A nanobody against a bacterial cupin type-2 domain-containing protein

The nanobody covered a patch of strands and adjoining loops on its target, a bacterial cupin type-2 domain-containing protein. The patch combined small polar side chains, scattered charges and a hydrophobic area of methionine, valines and isoleucine bordered by histidines. All structures and effects on binding described here came from structure prediction, so they are presumably sensible estimates, but none was measured.

Target sequence: MAISHTAPGQPVDALPTGSSDSPERTSALFKSKDLEVMRLILKSGSSLPPHKVPGEITIHCLAGSISVTASGATHILRTGQLSFLLGNTVHDVVALEDTVALVTVAINK

Starting nanobody: QLQLVESGGGLVQAGGSMRLSCAASRNVYDYDMGWHRQAPGKQRELVAKIFFAFTYDADSVKGRFTISRDNTKNTVYLQMNSLKVEDTAVYYCAAKEIDAPTYYWGQGTQVTVSS

Structure prediction before any mutation:
Amino acid sequence: MAISHTAPGQPVDALPTGSSDSPERTSALFKSKDLEVMRLILKSGSSLPPHKVPGEITIHCLAGSISVTASGATHILRTGQLSFLLGNTVHDVVALEDTVALVTVAINK
Amino acid sequence: QLQLVESGGGLVQAGGSMRLSCAASRNVYDYDMGWHRQAPGKQRELVAKIFFAFTYDADSVKGRFTISRDNTKNTVYLQMNSLKVEDTAVYYCAAKEIDAPTYYWGQGTQVTVSS
């Protein structure tokens, strides 16, 4: 399935609905020239290993809570909180409970 | 069912370069795609991963190996530069859904780095 099927301006669900167009798994919501937005869905205790991307990112916790470790510091994002990371910042994520997060990636240059 | 086929391995002199390819049988952009390697007598280890726009490289290959992909070809690449004898291993392509336990594996491709 191509990741760019959503037209500009077309609304997408940030929280999963369980339908085929809003699956309960981590997926890209859309990708444009300058942005990629993904819905991150992690079960309690699940983690993503350290990773990075050249552009800046935002991480916005929509449900649950996640621990984000970057630059030697760990911060907990709870429901309704967001943060950002500068480009090329290695970070990891641990879900402290069943979590839905919205991750926006600036596709630089 | 997802099938993965590696290619591009072989014999290369130390200091040389090689690119591995992993062709997937369908679109895998939403998968955690990775390269793992297993040297004789050692456990299989993660070398690099790519998922969405994000990447990871193991410390042992940082600065030398680059994972990338071409979504139009459903193909993931591992560009290996400044190869060392210690990089000799069978290299495996792996895929899994982000929050799922099950991996899909290719059959592996041998990389041999001679001094």

Numbering is sequential along each chain and follows no antibody scheme. Edits always refer to the binder, and target residues are labelled as such. Each round began from the incumbent, the best design so far, and was compared with it.

Round 1 made the edit D30E in CDR1, where the aspartate formed a salt bridge with target R25 and rested against target S27. Computed binding went up, and this design became the incumbent. The glutamate kept the contact with target S27 but exchanged the salt bridge for a hydrogen bond to the backbone of target A28. Its extra methylene probably let the same charge reach a backbone partner, which is less mobile than an arginine side chain.

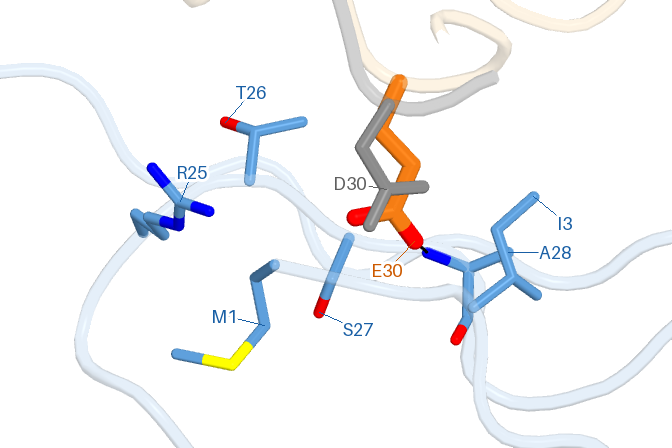
D30E near target R25, S27 and A28, with the old side chain in gray, the new one in orange and target residues in blue. Only one of the repeated predictions is pictured each time, with dashes for its possible hydrogen bonds; only those that persist from model to model count as bonds in the text.

Round 2 tried F52N in CDR2. The phenylalanine lay across target T26, S27, A28 and M38. The predicted effect was strongly negative, and the binder could no longer be placed reliably. A small polar amide presumably could not replace a broad ring covering both this stretch of chain and the methionine.

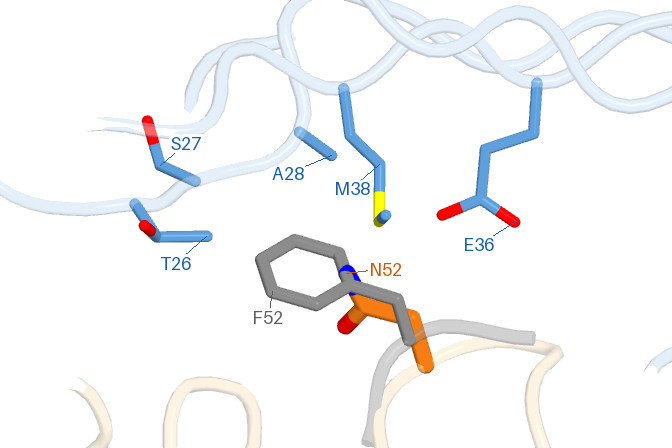
F52N beside target T26, S27, A28 and M38.

Round 3 combined Y29V, T55H and I98Y. Binder Y29 touched target I3 and E36 and hydrogen-bonded to the latter, T55 made a backbone-to-backbone hydrogen bond with target K52, and I98 leaned on target T26. The variant ranked far lower and gave no dependable arrangement of the complex. Losing the tyrosine's ring and hydroxyl or adding bulk at position 98 could have been responsible, but the edits could not be judged separately.

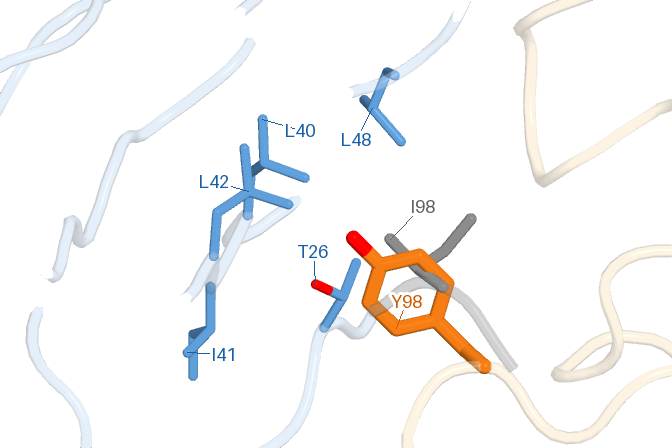
I98Y with target T26, L40, I41, L42 and L48.

In round 4 the edit was F54S. This CDR2 phenylalanine sat in a pocket lined by target H51, K52, V53, I57, H91, V103 and V105. Computed binding fell sharply, leaving the binder's position uncertain. Serine would leave most of that largely nonpolar space empty, which suggested that burying the ring helped anchor the nanobody.

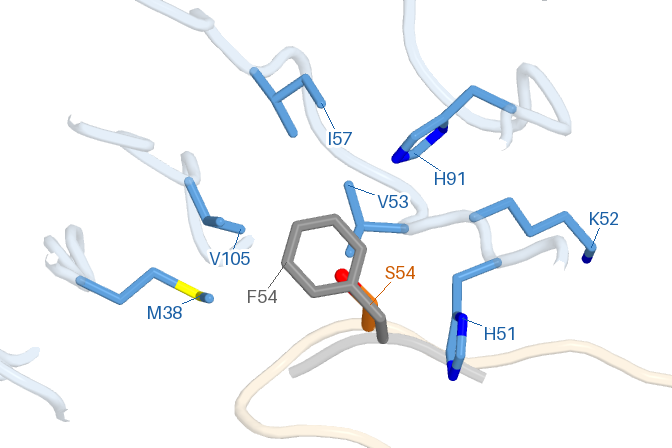
F54S among target H51, V53, I57, H91 and V105.

Round 5 brought N27M, Y56L and D99P. Binder N27 only grazed target I3, and Y56 rested on target P50. In CDR3, D99 touched target L42 and hydrogen-bonded to target S46 and the backbone of target K43. The ranking was essentially unchanged, so the incumbent stayed. The methionine now lay against target I3, the leucine against target P49, and the proline against target R25, I41 and K43. Binder F51 also left target H51 for target T26 and M38, while binder E97 reached target R25. New nonpolar contact may have roughly offset the lost hydrogen bonds.

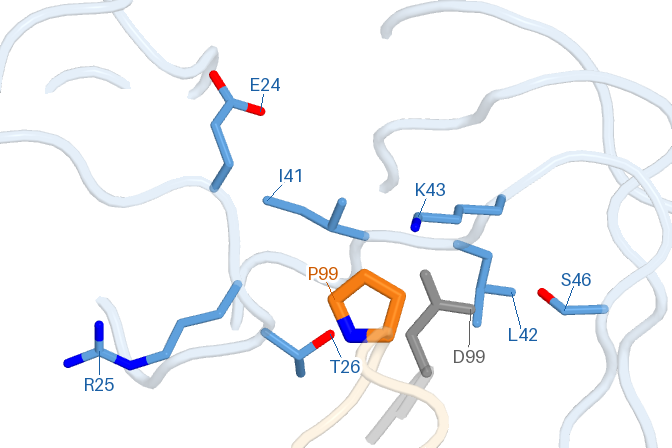
D99P with target R25, I41, L42, K43 and S46.

Round 6 tested F54E, replacing the ring that sat among the target's pocket valines, isoleucine and histidines. The calculation disfavored it. The glutamate touched target H51 and hydrogen-bonded to target H91 but lost the rest of the pocket. Elsewhere, binder D32 and K49 gained contacts with target H51, binder E30 switched from the backbone of target A28 to target R25, and binder Y29 and I98 lost touch with target I3 and T26, respectively. A polar partner may explain why glutamate fared less badly than serine, though it apparently could not repay the lost hydrophobic burial.

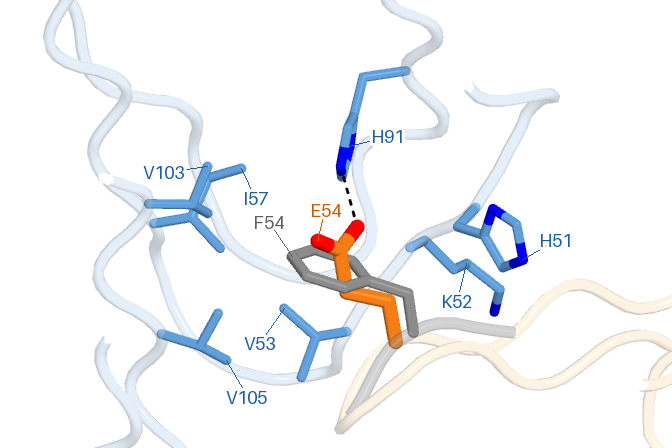
F54E among target H51, V53, I57, H91, V103 and V105.

Round 7 introduced F51T at a CDR2 ring that lay against target H51. This design ranked far below the incumbent, with no trustworthy binding geometry. Threonine is short and branches next to the backbone, so it probably could not offer the histidine a comparable flat surface.

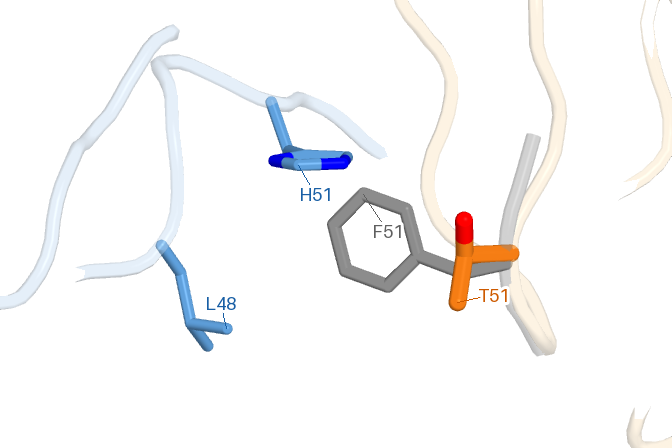
F51T beside target L48 and H51.

Round 8 joined F52L, A53P and I98Y. Binder F52 covered target T26 to A28 and M38, A53 made only glancing contact with target E36, K52, V53 and V105, and I98 touched target T26. The set was heavily disfavored, and the complex was too uncertain for contacts to be read. Ring loss, proline's restriction of the CDR2 backbone and a bulkier CDR3 were all plausible causes.

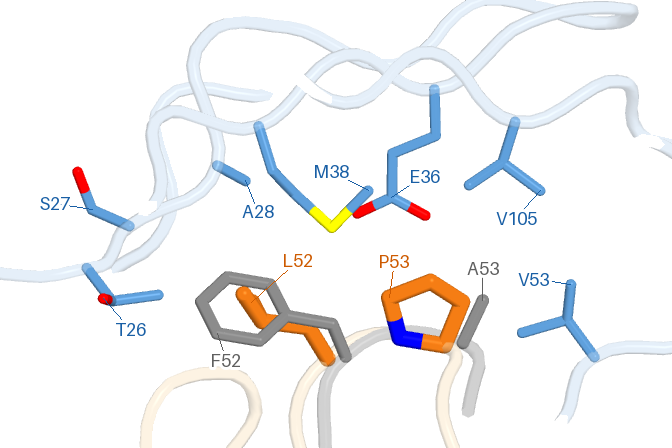
F52L and A53P near target T26, S27, A28, E36, M38 and V53.

Round 9 made F51Y, adding a hydroxyl to the ring next to target H51. Computed binding went down. Yet the tyrosine touched target L48 and H51 and formed a hydrogen bond with the histidine, so the contacts did not explain the result. One possibility was that stripping water from the hydroxyl cost more than the new bond returned. The loss was milder than with threonine, consistent with some value in keeping a ring.

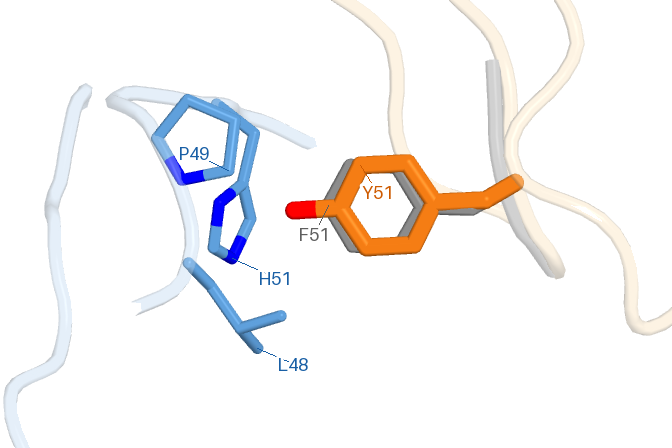
F51Y beside target L48, P49 and H51.

Round 10 applied E30Q, A53H and T55Q. Binder E30 touched target S27 and bonded to the backbone of target A28, A53 skirted target E36, K52, V53 and V105, and T55 paired with the backbone of target K52. The predicted effect was large and negative, and no reliable docking emerged. A histidine between the two CDR2 phenylalanines might have crowded the loop, although the lost charge at position 30 or the change at 55 could also have mattered.

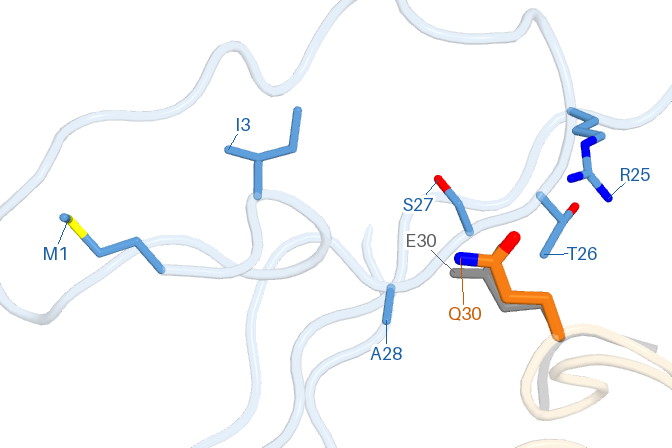
E30Q near target R25, T26, S27 and A28.

The edit in round 11 was F52H, at the ring spanning target T26, S27, A28 and M38. Computed binding dropped steeply, and the binder's placement was unresolved. Histidine is flat and aromatic but smaller and more polar than phenylalanine, so aromaticity alone seemed insufficient beside the target's methionine.

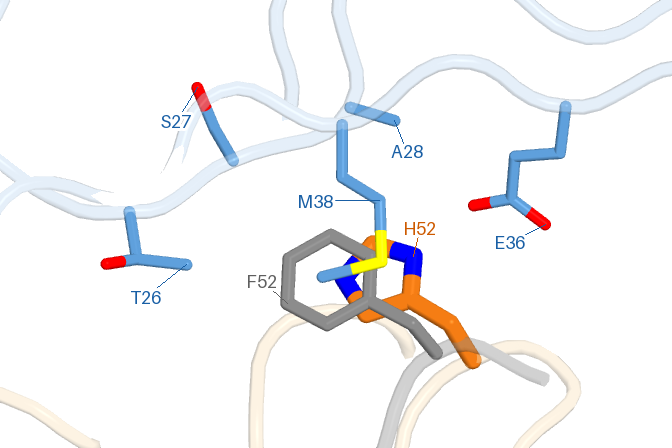
F52H with target T26, S27, A28, E36 and M38.

Round 12 tried Y56G, removing the CDR2 side chain that rested on target P50. The variant ranked higher and became the incumbent, now carrying D30E and Y56G. Glycine only brushed target P50 and H51, so direct contact did not account for the gain. Less bulk or greater backbone freedom may have let binder residues 54 and 55 settle more comfortably against the target loop.

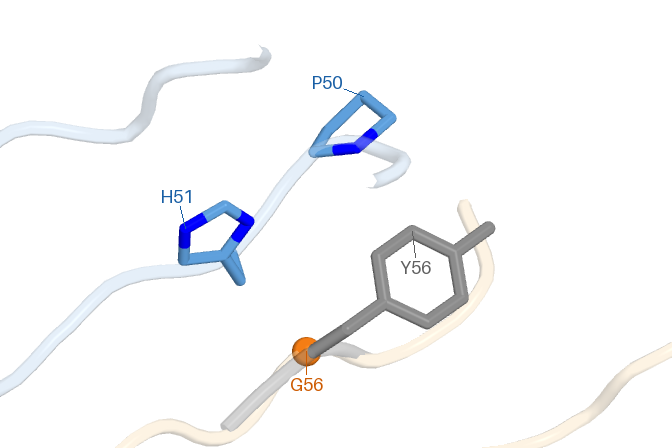
Y56G next to target P50 and H51.

Round 13 combined F52Y, F54L and I98L. Binder F52 lay over target T26 to A28 and M38, F54 contacted target H51, K52, V53, I57, H91 and V105, and I98 met target T26. The calculation strongly disfavored the combination and gave no convincing bound arrangement. Each edit was chemically conservative, which hinted that exact shape mattered at one or more of these positions, without showing which.

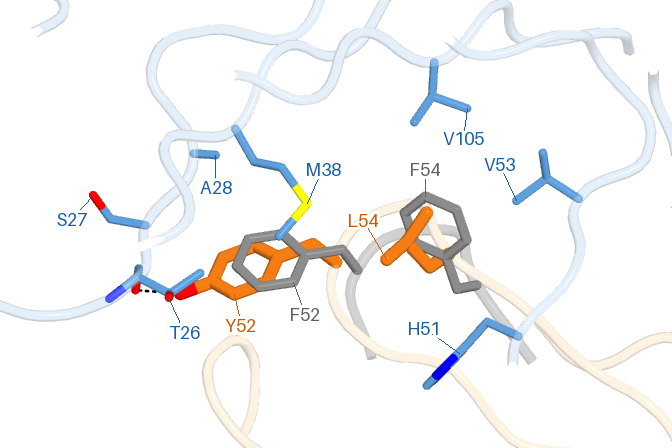
F54L and F52Y with target T26, S27, A28, M38, H51, V53 and V105.

Round 14 made M33V, at a CDR1 residue with no consistent contact with the target. The predicted effect was positive, and the edit was carried forward. Valine made no lasting contact either, so any explanation had to be indirect. A beta-branched residue suits strand conformations and might have steadied the base of CDR1.

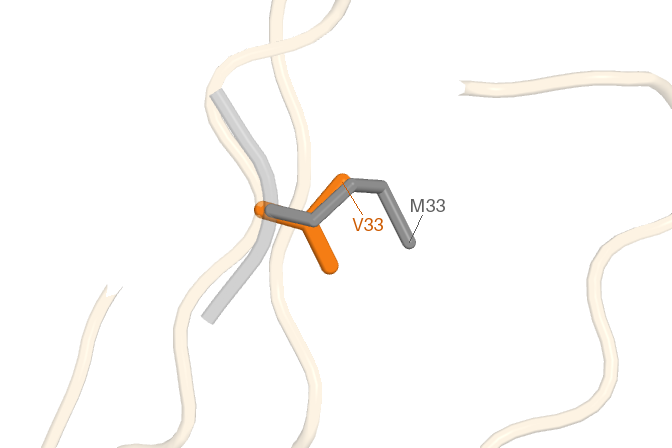
M33V in the binder, with no target residue near enough to be drawn.

Round 15 brought A53D, T55V and K96R. Binder A53 lightly touched target E36, K52 and V53, T55 held the backbone hydrogen bond to target K52, and K96 had no persistent target partner. Computed binding rose, and all three edits entered the incumbent. The aspartate formed a salt bridge with target K31, although it also sat near the like charge of target E36. Valine preserved the backbone bond, and arginine still made no regular contact. Binder Y29 gained a hydrogen bond to target K31, while binder D99 lost some close contact with target K43. Engaging target K31 was the most evident candidate for the gain, but no variant isolated it.

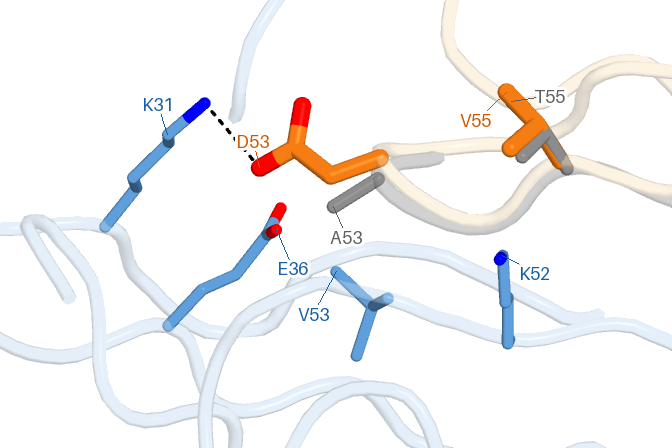
A53D and T55V near target K31, E36, K52 and V53.

Round 16 tested F52T, where the phenylalanine still covered target T26, S27, A28 and M38. The design ranked much lower and could not be positioned with confidence. Like asparagine, threonine probably offered too little nonpolar surface to span the site.

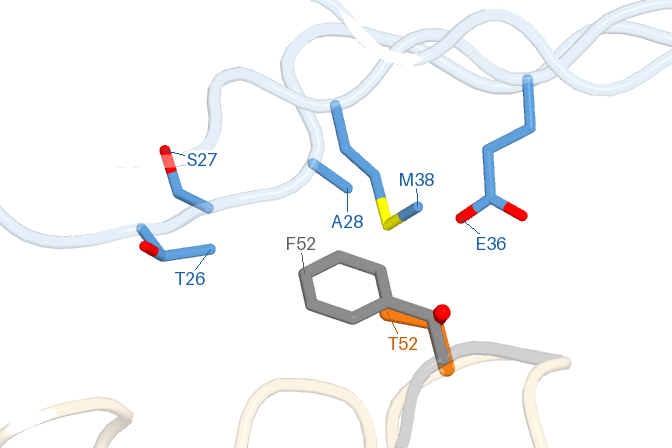
F52T beside target T26, S27, A28 and M38.

Round 17 tried F52L alone, at the same ring over target T26 to A28 and M38. Computed binding went down by a wide margin. Leucine retained only the contact with target M38. Binder F54 also came to touch that methionine and lost target K52, while binder Y29 lost its hydrogen bond to target K31 and its close fit against target E36. Hydrophobicity without the broad, flat ring apparently could not hold the neighbouring residues in place. This edit might by itself have accounted for the drop in round 8.

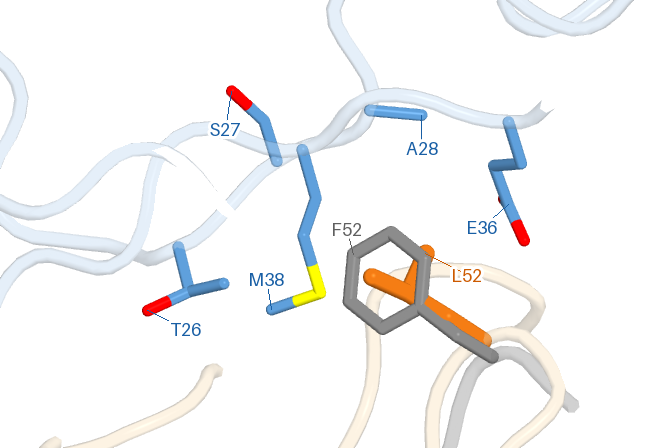
F52L with target T26, S27, A28, E36 and M38.

The best design overall was the incumbent from round 15, carrying D30E, M33V, A53D, T55V, Y56G and K96R. It ranked far higher than the starting nanobody, and its interface was predicted with confidence.

Final nanobody: QLQLVESGGGLVQAGGSMRLSCAASRNVYEYDVGWHRQAPGKQRELVAKIFFDFVGDADSVKGRFTISRDNTKNTVYLQMNSLKVEDTAVYYCAAREIDAPTYYWGQGTQVTVSS

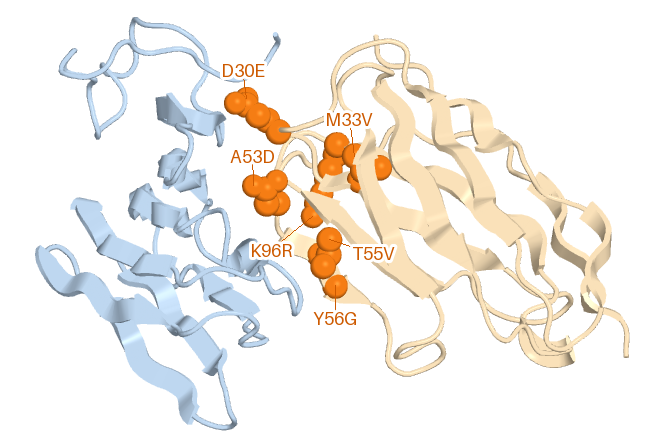
The whole final complex, with the target in pale blue, the binder in pale orange and side chains that differ from the start as orange spheres.

Against this target, the predictions favored an interface built on three CDR2 phenylalanines: F51 against target L48 and H51, F52 across target T26 to A28 and M38, and F54 in the pocket around target V53, I57, H91 and V105. Around that core, the favored design placed polar groups beside specific partners: Y29 with target K31 and E36, E30 with the backbone of target A28, and D53, tested only alongside other edits, with target K31. Binder position 55 bonded to target K52 through its backbone as either threonine or valine. In CDR3, I98 touched target T26 and D99 bonded to target K43 and S46, though the aspartate was replaceable in one combination. Glycine at binder position 56 and valine at 33 were preferred despite little or no contact. The changes to avoid were smaller or more polar replacements of the three rings, which lowered predicted binding even when they added a hydrogen bond or, like leucine at 52, remained hydrophobic.